# Designing a minibinder against the NAD(P)H-dependent oxidoreductase of Aeromonas veronii

The target is an NAD(P)H-dependent oxidoreductase from Aeromonas veronii.

Target sequence: MNIVIISGSHRRYSKSLETSLYIKKTIEDEHDVTIFDLSELHVPLWNEGFWEETDEWLFWKDISSKISNATAIILVTPEWGGMVPPALKNFLLLCGRDELGHKPGLIVSISASKGGTNPVHELRSTGYKNNHICFIPDHIIIRDLDESKSPQECLSLERLQHHLHMLFSYAISLKEIRKDLRIMSPEFKYGES

Starting binder sequence: MSDDDDDSERDREIEELFRRLIAKALNDNGGSGKLSDEQKLEVFQEIRKIFKKHGDRYSDLFV

Folding the sequences together gives this model.
Amino acid sequence: MNIVIISGSHRRYSKSLETSLYIKKTIEDEHDVTIFDLSELHVPLWNEGFWEETDEWLFWKDISSKISNATAIILVTPEWGGMVPPALKNFLLLCGRDELGHKPGLIVSISASKGGTNPVHELRSTGYKNNHICFIPDHIIIRDLDESKSPQECLSLERLQHHLHMLFSYAISLKEIRKDLRIMSPEFKYGES
Amino acid sequence: MSDDDDDSERDREIEELFRRLIAKALNDNGGSGKLSDEQKLEVFQEIRKIFKKHGDRYSDLFV
Repeated sequence: MNIVIISGSHRRYSKSLETSLYIKKTIEDEHDVTIFDLSELHVPLWNEGFWEETDEWLFWKDISSKISNATAIILVTPEWGGMVPPALKNFLLLCGRDELGHKPGLIVSISASKGGTNPVHELRSTGYKNNHICFIPDHIIIRDLDESKSPQECLSLERLQHHLHMLFSYAISLKEIRKDLRIMSPEFKYGES
Repeated sequence: MSDDDDDSERDREIEELFRRLIAKALNDNGGSGKLSDEQKLEVFQEIRKIFKKHGDRYSDLFV
């Protein structure tokens, strides 16, 4: 399968990136895995140039194509001030149904201490609205992942593989559902509003 | 114990690590300065050693 991981922190050499690399290493022998590291991508805040396809936004075509070809999505995010980081929220604004529509999504939230719940709630409540990602009915919260620890110390391989198995099971089934849903009436293309 | 001196030395060691690894990537990876996944994993191993040596403070806000 083609798997896309979004490392949602825009901090250099973040635990989100380290966790994304742990996940990729776990599955890359069997799957094509692409990580978009938001600390390395210099994505502008959304502006009208995105609609107009100005030169500032030409870089998005390659990213859009790679996400569009993905069959499953993994969002790796820290909790910053009780929130999903601004760069990840902005990235999700750029994504539409062409990138994420009816694809399964796994939320992986990270805390250096005992947090990590708020990004799960935030993403489930708003992260799907215009892009139509299908978040699976489970998530990972990695707690106690401070700068001195590795993701492997805080998230066992067995626990990770359990959630990945669920994600990939949804990916197989949703592939057929996406075929059906692309013929939906144009009058409902933006959903309920 | 001087927490400010430890924080300053930690930050200095991390910046020196980045300089060495960027320079190595320029020599090894065709001048781009971009690290491979394997090189990034090595950076994380070194960063963890530095934080274990100097302590981990205020990282909870921006992990």

Every structure and every effect described here was computed by models, and none has been checked in the laboratory.

## 1. L41I and F44Y

The first candidate put two swaps, L41I and F44Y, into helix 2 of the starting design, which served as the first parent sequence. Together they were predicted to be neutral, so neither was carried forward. Binder Leu41 had packed against target Leu21 and Lys25, and the new Ile41 only grazed Leu21. Binder Phe44 had sat among target Tyr13, Ser14, Leu17, Glu18 and Leu21. Tyr44 kept all of those neighbors, and its side chain added hydrogen bonds to the backbone of Ser14 and Glu18. Keeping the aromatic ring probably preserved this contact, though the pair cannot show whether one swap offset the other.

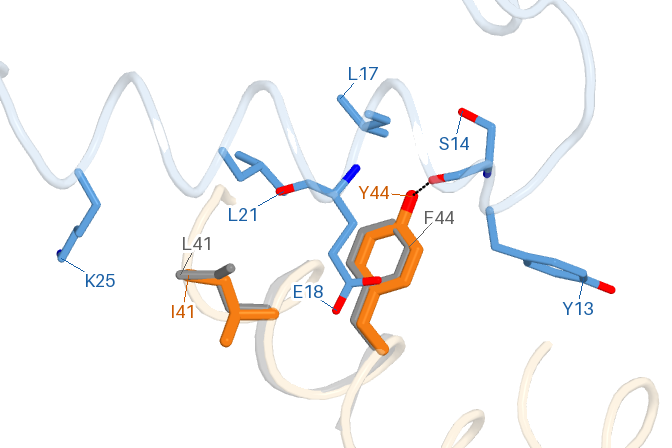
Close-up of F44Y and L41I, with the old side chains in gray, the new ones in orange and target residues Tyr13, Ser14, Leu17, Glu18, Leu21 and Lys25 in blue. Each close-up shows one of several predicted models, with close polar atoms joined by dashes; the discussion ignores those that don't recur across predictions.

## 2. R48K and F51L

R48K and F51L, one helical turn apart on helix 2, made up the next candidate. The pair was predicted to be very harmful, and the parent sequence stayed. Binder Arg48 had formed a salt bridge with target Glu18 and lain along Ser148, Lys149 and Ser150, despite having the like-charged Lys15 nearby. Binder Phe51 had rested on target Glu147 and Ser148. With both swaps in place, the model could not settle on a reliable binding arrangement, so there are no new contacts to compare. Lysine keeps the positive charge and leucine stays greasy, so charge and greasiness alone were probably not enough here. The share of each swap is unknown.

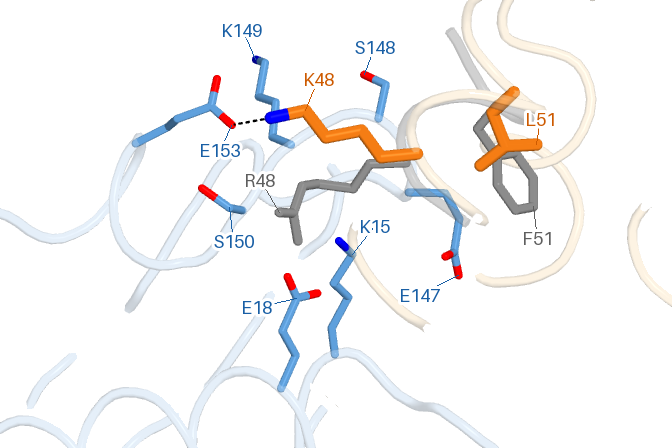
Close-up of R48K and F51L with target residues Lys15, Glu18, Glu147, Ser148, Lys149, Ser150 and Glu153.

## 3. F44Q and F51Q

This candidate replaced two helix 2 phenylalanines with glutamine, as F44Q and F51Q. A large loss followed: the double swap was predicted to be very harmful, and the parent sequence was kept. In the parent, binder Phe44 filled the space beside target Tyr13, Ser14, Leu17, Glu18 and Leu21, while Phe51 covered Glu147 and Ser148. No dependable placement emerged for either glutamine. A likely reason is that a polar, non-aromatic side chain is a poor substitute for a phenyl ring among greasy neighbors such as Leu17 and Leu21. Because both rings went at once, the damage cannot be assigned to one position.

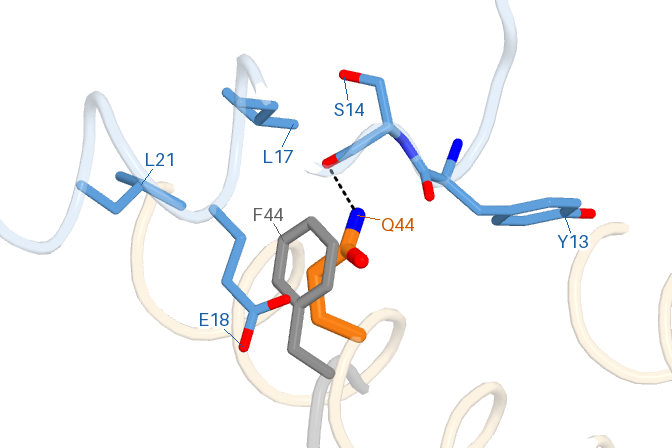
Close-up of F44Q with target residues Tyr13, Ser14, Leu17, Glu18 and Leu21.

## 4. E15Y and I47F

Here E15Y in helix 1 was joined by I47F in helix 2. The combination was predicted to be harmful, by a plain margin, and was dropped. Binder Glu15 had made a salt bridge with target Arg12, and binder Ile47 had packed on Tyr13. The modelled complex became too uncertain to say where the two new aromatic side chains would lie. Tyrosine cannot replace glutamate's negative charge beside an arginine, and phenylalanine is bulkier than isoleucine. Either change might have contributed, but this candidate does not separate them.

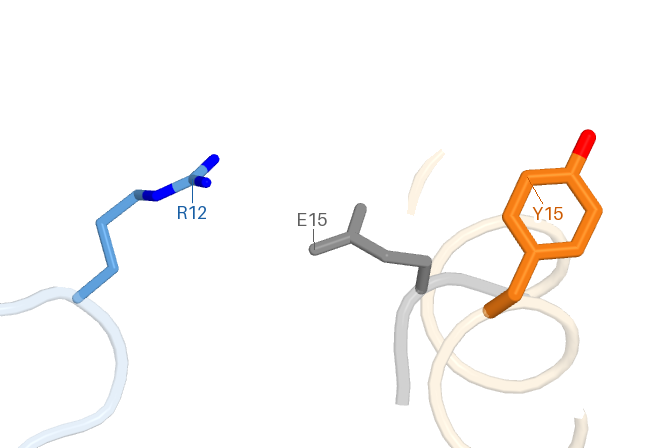
Close-up of E15Y with target residue Arg12.

## 5. E15D

A single swap, E15D, was tried next in helix 1. It was predicted to be harmless, with no real change in either direction, and the parent sequence remained as it was. Binder Glu15 had bridged to target Arg12. Asp15 carries the same negative charge but held no lasting contact with the target, probably because its side chain is shorter. Since losing the salt bridge made little difference, that one contact seems to have contributed little to the predicted binding.

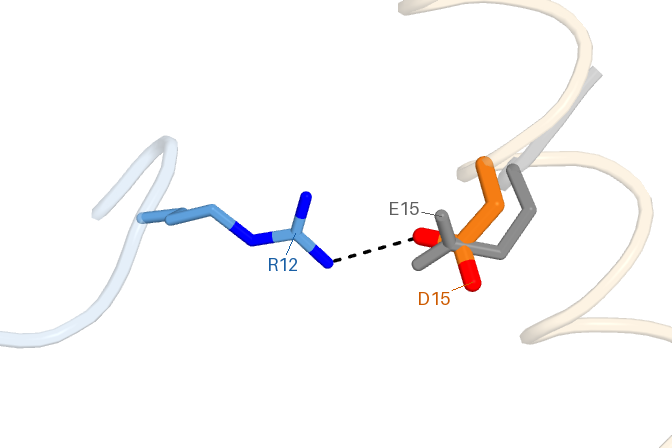
Close-up of E15D with target residue Arg12.

## 6. F44D and F62Y

F44D in helix 2 was paired with F62Y in the binder's C-terminal loop. The two were predicted to be very harmful together, and neither was kept. Binder Phe44 had been surrounded by target Tyr13, Ser14, Leu17, Glu18 and Leu21. Binder Phe62 had packed on Trp80, and its backbone had hydrogen-bonded to Arg11. The model lost confidence in the whole arrangement. Aspartate is small and negatively charged, so it probably suits neither the leucines nor the nearby acidic Glu18. Even so, the pair alone does not prove that F44D was the cause.

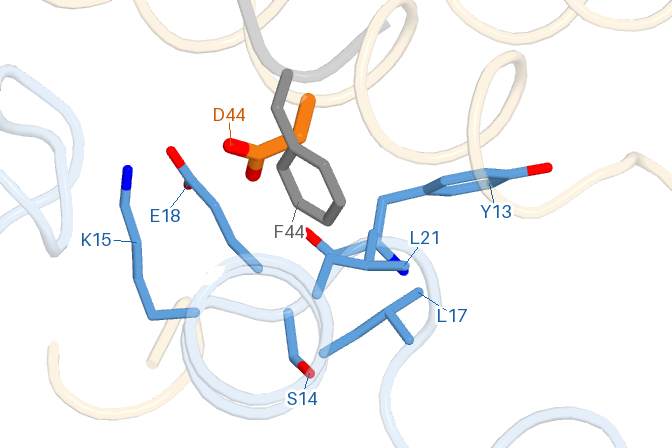
Close-up of F44D with target residues Tyr13, Ser14, Lys15, Leu17, Glu18 and Leu21.

## 7. L41E and R48L

The swaps in this candidate, L41E and R48L, both fell on helix 2. They were predicted to be very harmful as a pair, so the parent sequence stood. Binder Leu41 had packed on target Leu21 and Lys25. Binder Arg48 had bridged to Glu18 and covered Ser148, Lys149 and Ser150. Neither replacement could be placed with any certainty. One swap put a charge beside target Leu21, and the other removed the charge that had paired with Glu18. Both are plausible sources of harm, and they cannot be told apart here.

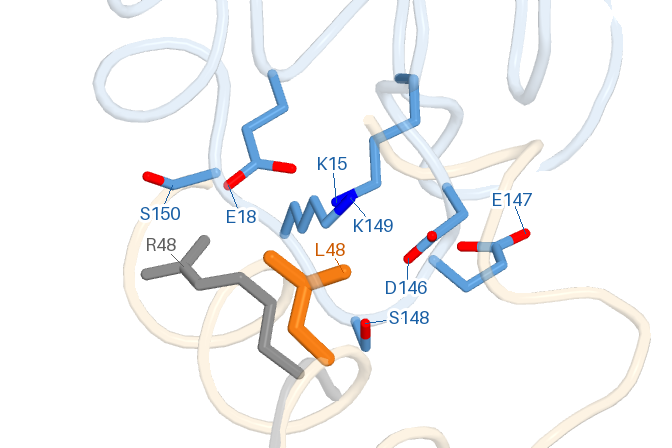
Close-up of R48L, laid onto the earlier design's pose, with target residues Lys15, Glu18, Asp146, Glu147, Ser148, Lys149 and Ser150.

## 8. D37F and K52N

D37F, near the start of helix 2, was combined with K52N, near its end. This candidate was also predicted to be very harmful, and it was set aside. Binder Asp37 had formed a salt bridge with target Lys24 and touched Leu21, although the like-charged Glu28 was close. Binder Lys52 had packed on Ser148. With the swaps, no believable interface was produced. Phenylalanine cannot pair with Lys24, which may have mattered, and asparagine is shorter than lysine. The balance between the two remains unresolved.

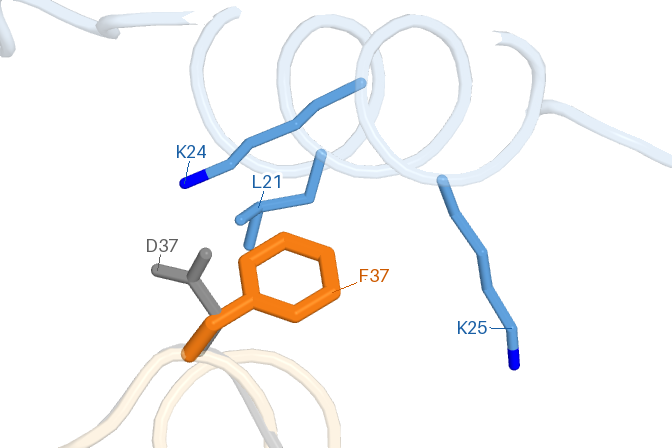
Close-up of D37F, laid onto the earlier design's pose, with target residues Leu21, Lys24 and Lys25.

## 9. F18A and L35I

Two greasy side chains were altered in this candidate: F18A in helix 1 and L35I in the loop before helix 2. The pair was predicted to be neutral, and the parent sequence did not change. Binder Phe18 had packed on target Arg12 and Tyr13, while Ala18 kept only the contact with Tyr13. Binder Leu35 had also touched Tyr13, but Ile35 held no lasting contact. The simplest inference is that these contacts added little to the predicted binding, unless a gain from one swap hid a loss from the other.

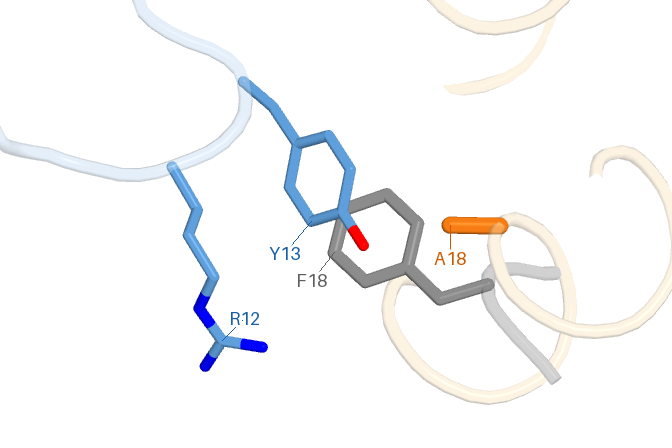
Close-up of F18A with target residues Arg12 and Tyr13.

## 10. L61V and F62Y

L61V and F62Y, neighbors in the C-terminal loop, were changed together. They were predicted to be helpful, a plain gain, and both were carried into a new parent sequence. The contacts barely moved. Binder Leu61 had brushed target Glu79 and Trp80, and Val61 brushed only Glu79. Tyr62 still packed on Trp80, and its backbone still hydrogen-bonded to Arg11, just as Phe62 had done. The contacts therefore do not explain the gain. The result does suggest that F62Y was not the main problem when it was paired with F44D.

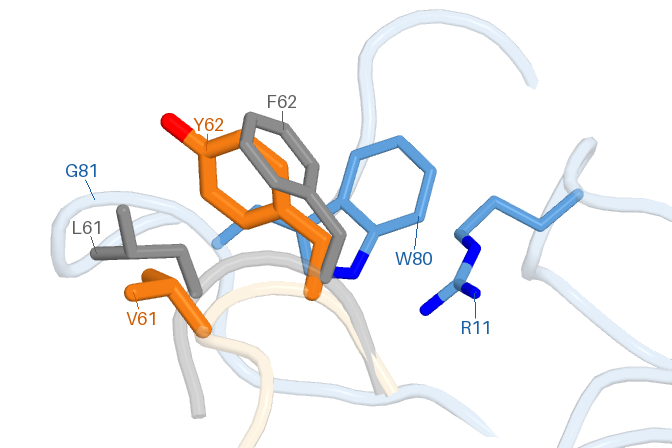
Close-up of F62Y and L61V with target residues Arg11, Trp80 and Gly81.

## 11. F18R

This candidate carried one swap, F18R, in helix 1. It was predicted to be helpful, again by a plain margin, and Arg18 joined the parent sequence. Binder Phe18 had packed on target Arg12 and Tyr13. The side chain of Arg18 instead hydrogen-bonded to the backbone of those two residues and formed a salt bridge with Glu147, though it also lay near the like-charged Arg11. Elsewhere, binder Glu15 gained a salt bridge with Arg11, Ile22 and Lys40 gained packing on Tyr13, and Leu35 lost its own. Pairing with the acidic Glu147 is a likely reason for the gain, which belongs to this swap alone.

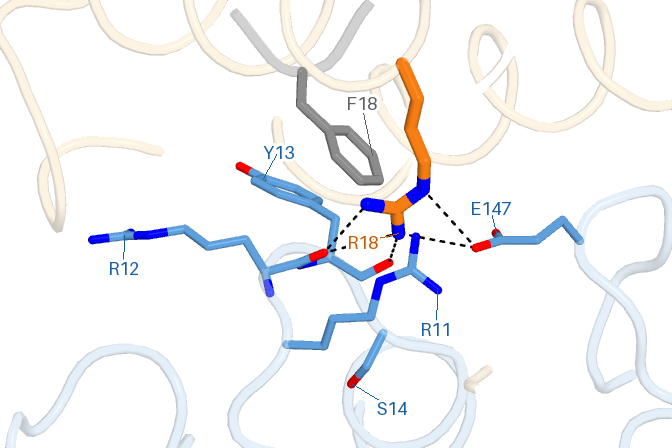
Close-up of F18R, with the old binder laid onto the new pose, and target residues Arg11, Arg12, Tyr13, Ser14 and Glu147.

## 12. F51R and V63I

F51R in helix 2 was tested with V63I at the binder's last residue. The pair was predicted to be very harmful, and the parent sequence was retained. Binder Phe51 had packed on target Glu147 and Ser148, while Arg51 touched only Glu147. Ile63 kept Val63's contacts with Lys15 and Ala112 and added Ile110 and Ser111. Meanwhile, binder Arg18 lost its hydrogen bonds to the backbone of Arg12 and Tyr13, and Glu15 lost its bridge to Arg11. Those losses may be part of the reason, but the contacts do not fully explain so large a drop.

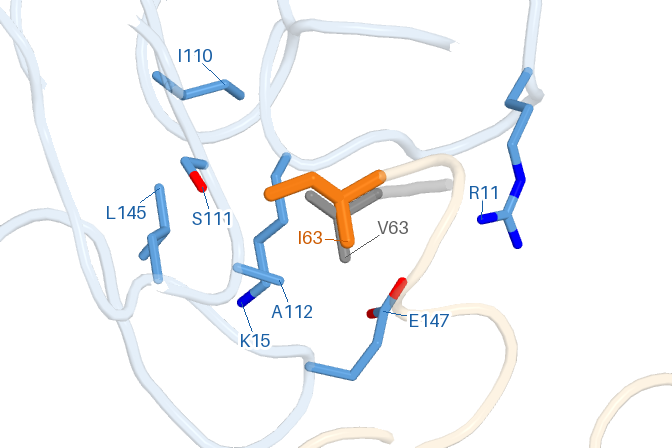
Close-up of V63I with target residues Arg11, Lys15, Ile110, Ser111, Ala112, Leu145 and Glu147.

## 13. A23D and V63I

V63I appeared again, this time with A23D in helix 1. The combination was predicted to be helpful, a plain improvement, and both swaps entered the parent sequence. Binder Ala23 had made no lasting contact, whereas Asp23 formed a salt bridge with target Arg12. Ile63 again packed on Lys15, Ile110, Ser111 and Ala112, although its backbone hydrogen bond with Lys15 was no longer seen. New charge pairing and a larger greasy side chain are both reasonable explanations, and the gain cannot be divided between them.

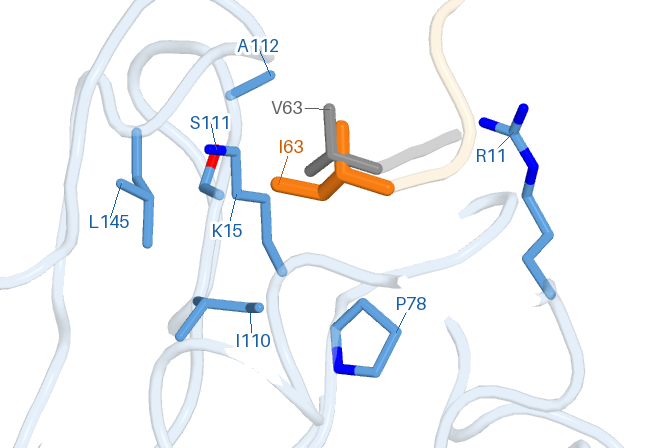
Close-up of V63I with target residues Arg11, Lys15, Pro78, Ile110, Ser111, Ala112 and Leu145.

## 14. I22W and F44K

I22W in helix 1 and F44K in helix 2 formed this candidate. They were predicted to be very harmful together, and the parent sequence was left alone. Binder Ile22 had packed on target Arg12 and Tyr13, and Phe44 on Tyr13, Ser14, Leu17, Glu18 and Leu21. The modelled complex gave no firm position for either new side chain. Lysine could in principle pair with Glu18, but it lacks the ring that had faced Leu17 and Leu21. Tryptophan's extra bulk at position 22 may also have mattered.

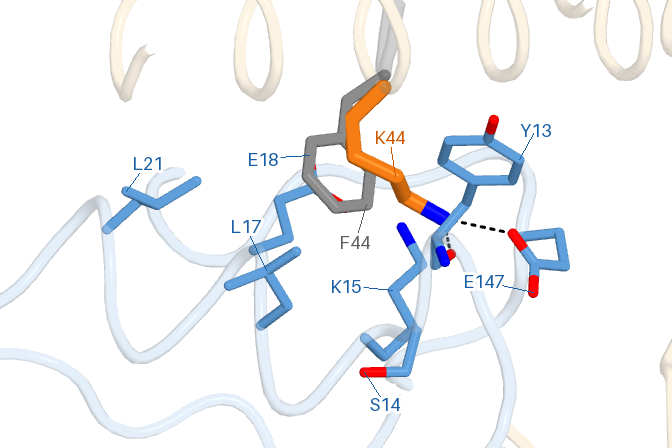
Close-up of F44K with target residues Tyr13, Ser14, Lys15, Leu17, Glu18, Leu21 and Glu147.

## 15. L26I and D56T

L26I in helix 1 was joined with D56T in the loop after helix 2. As a pair they were predicted to be helpful, by a plain margin, and both were carried forward. Binder Leu26 had lightly touched target Arg12 and Tyr13, and Ile26 lightly touched only Arg12. Asp56 had held no steady contact in the parent, while Thr56 packed on Asp146. Removing a negative charge near that acidic residue may have helped. Binder Lys40 also gained a salt bridge with target Glu40, and the separate effect of L26I is unknown.

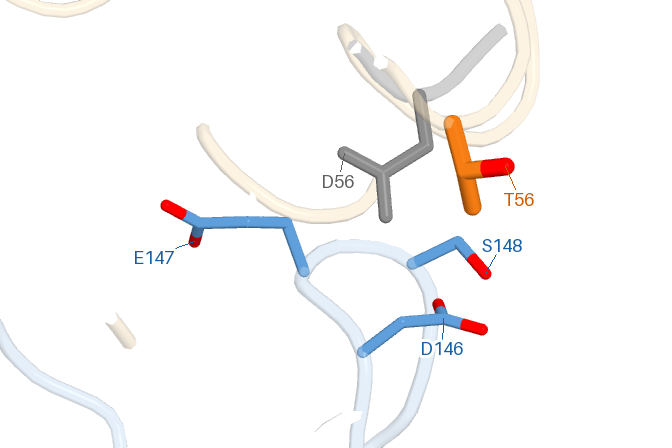
Close-up of D56T with target residues Asp146, Glu147 and Ser148.

## 16. K34N

The only swap here was K34N, in the loop between the helices. It was predicted to be harmless, with no meaningful change, and the parent sequence kept its lysine. Binder Lys34 had merely grazed target Glu40, and Asn34 did not hold even that contact. A salt bridge between binder Glu38 and target Lys25 also disappeared from the model. The small effect suggests that neither interaction carried much of the predicted binding.

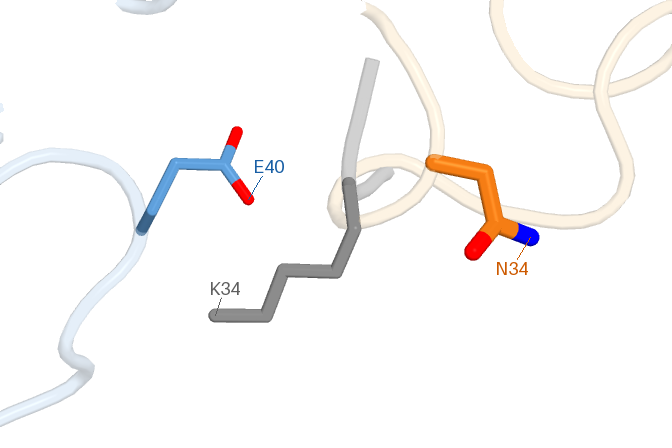
Close-up of K34N with target residue Glu40.

## 17. R19N and F51R

R19N in helix 1 was combined with F51R in helix 2. The two were predicted to be neutral as a pair, and neither was adopted. Both Arg19 and Asn19 only skimmed target Arg12. Arg51 kept Phe51's packing on Glu147 and Ser148 and added a salt bridge with Glu147. Binder Asp60 gained hydrogen bonds to Trp80 and Ser111, while Ile47 lost its contact with Tyr13 and Tyr62 lost its packing on Trp80. These gains and losses may have roughly cancelled.

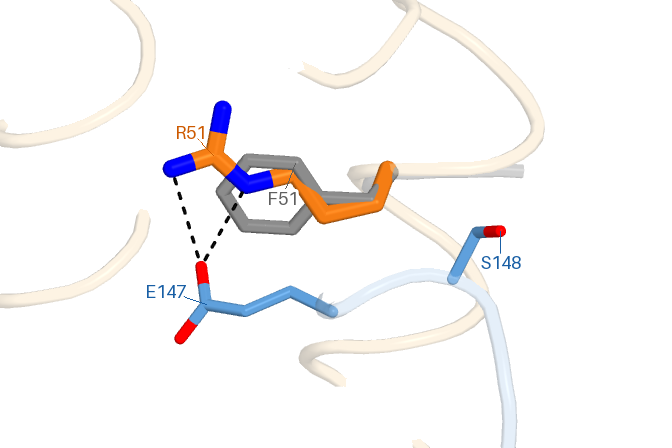
Close-up of F51R with target residues Glu147 and Ser148.

## The final design

The overall best was the candidate that added L26I and D56T. It also carried F18R, A23D, L61V, F62Y and V63I, and was predicted to be far better than the starting design.

Final binder sequence: MSDDDDDSERDREIEELRRRLIDKAINDNGGSGKLSDEQKLEVFQEIRKIFKKHGTRYSDVYI

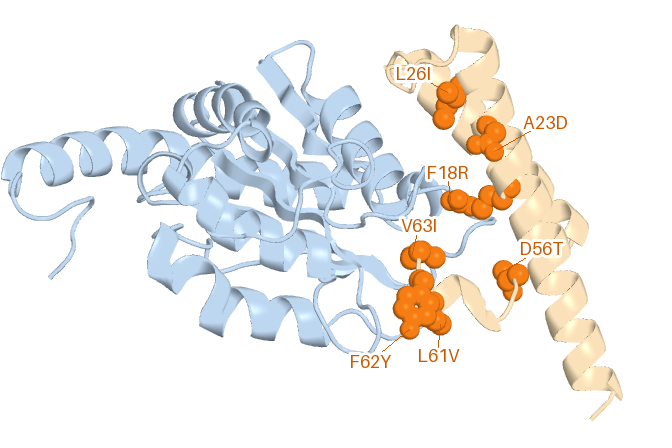
The whole final complex, with the target in pale blue, the binder in pale orange and the side chains that differ from the start shown as orange spheres.

## What this target wants from a binder

The predictions favor a helix 2 with an aromatic residue at position 44, facing target Tyr13, Leu17 and Leu21. Tyrosine was tolerated there, while glutamine, aspartate and lysine each appeared in a very harmful pair. Leu41 supports this greasy patch. Isoleucine was tolerated there in a pair, but glutamate is best avoided, with some doubt because R48L came with it. The predictions also favor keeping Arg48 near Glu18 and Asp37 near Lys24, although neither was tested alone.

Charge should complement the target. Arginine at position 18, near target Glu147, has the clearest support because it was tested alone. Aspartate at position 23 suits Arg12, though its benefit came together with V63I. At position 15, a negative charge fits the target's arginines, but the exact length of the side chain seemed unimportant.

Along the C-terminal end, the predictions favor Tyr62 against Trp80, isoleucine at position 63 and uncharged threonine at position 56 beside Asp146. Each of these came with a partner swap, and V63I also appeared in one very harmful pair. Position 51 remains unsettled: leucine and glutamine appeared in very harmful pairs, while arginine was very harmful in one pair and neutral in another. Phenylalanine is the cautious choice there.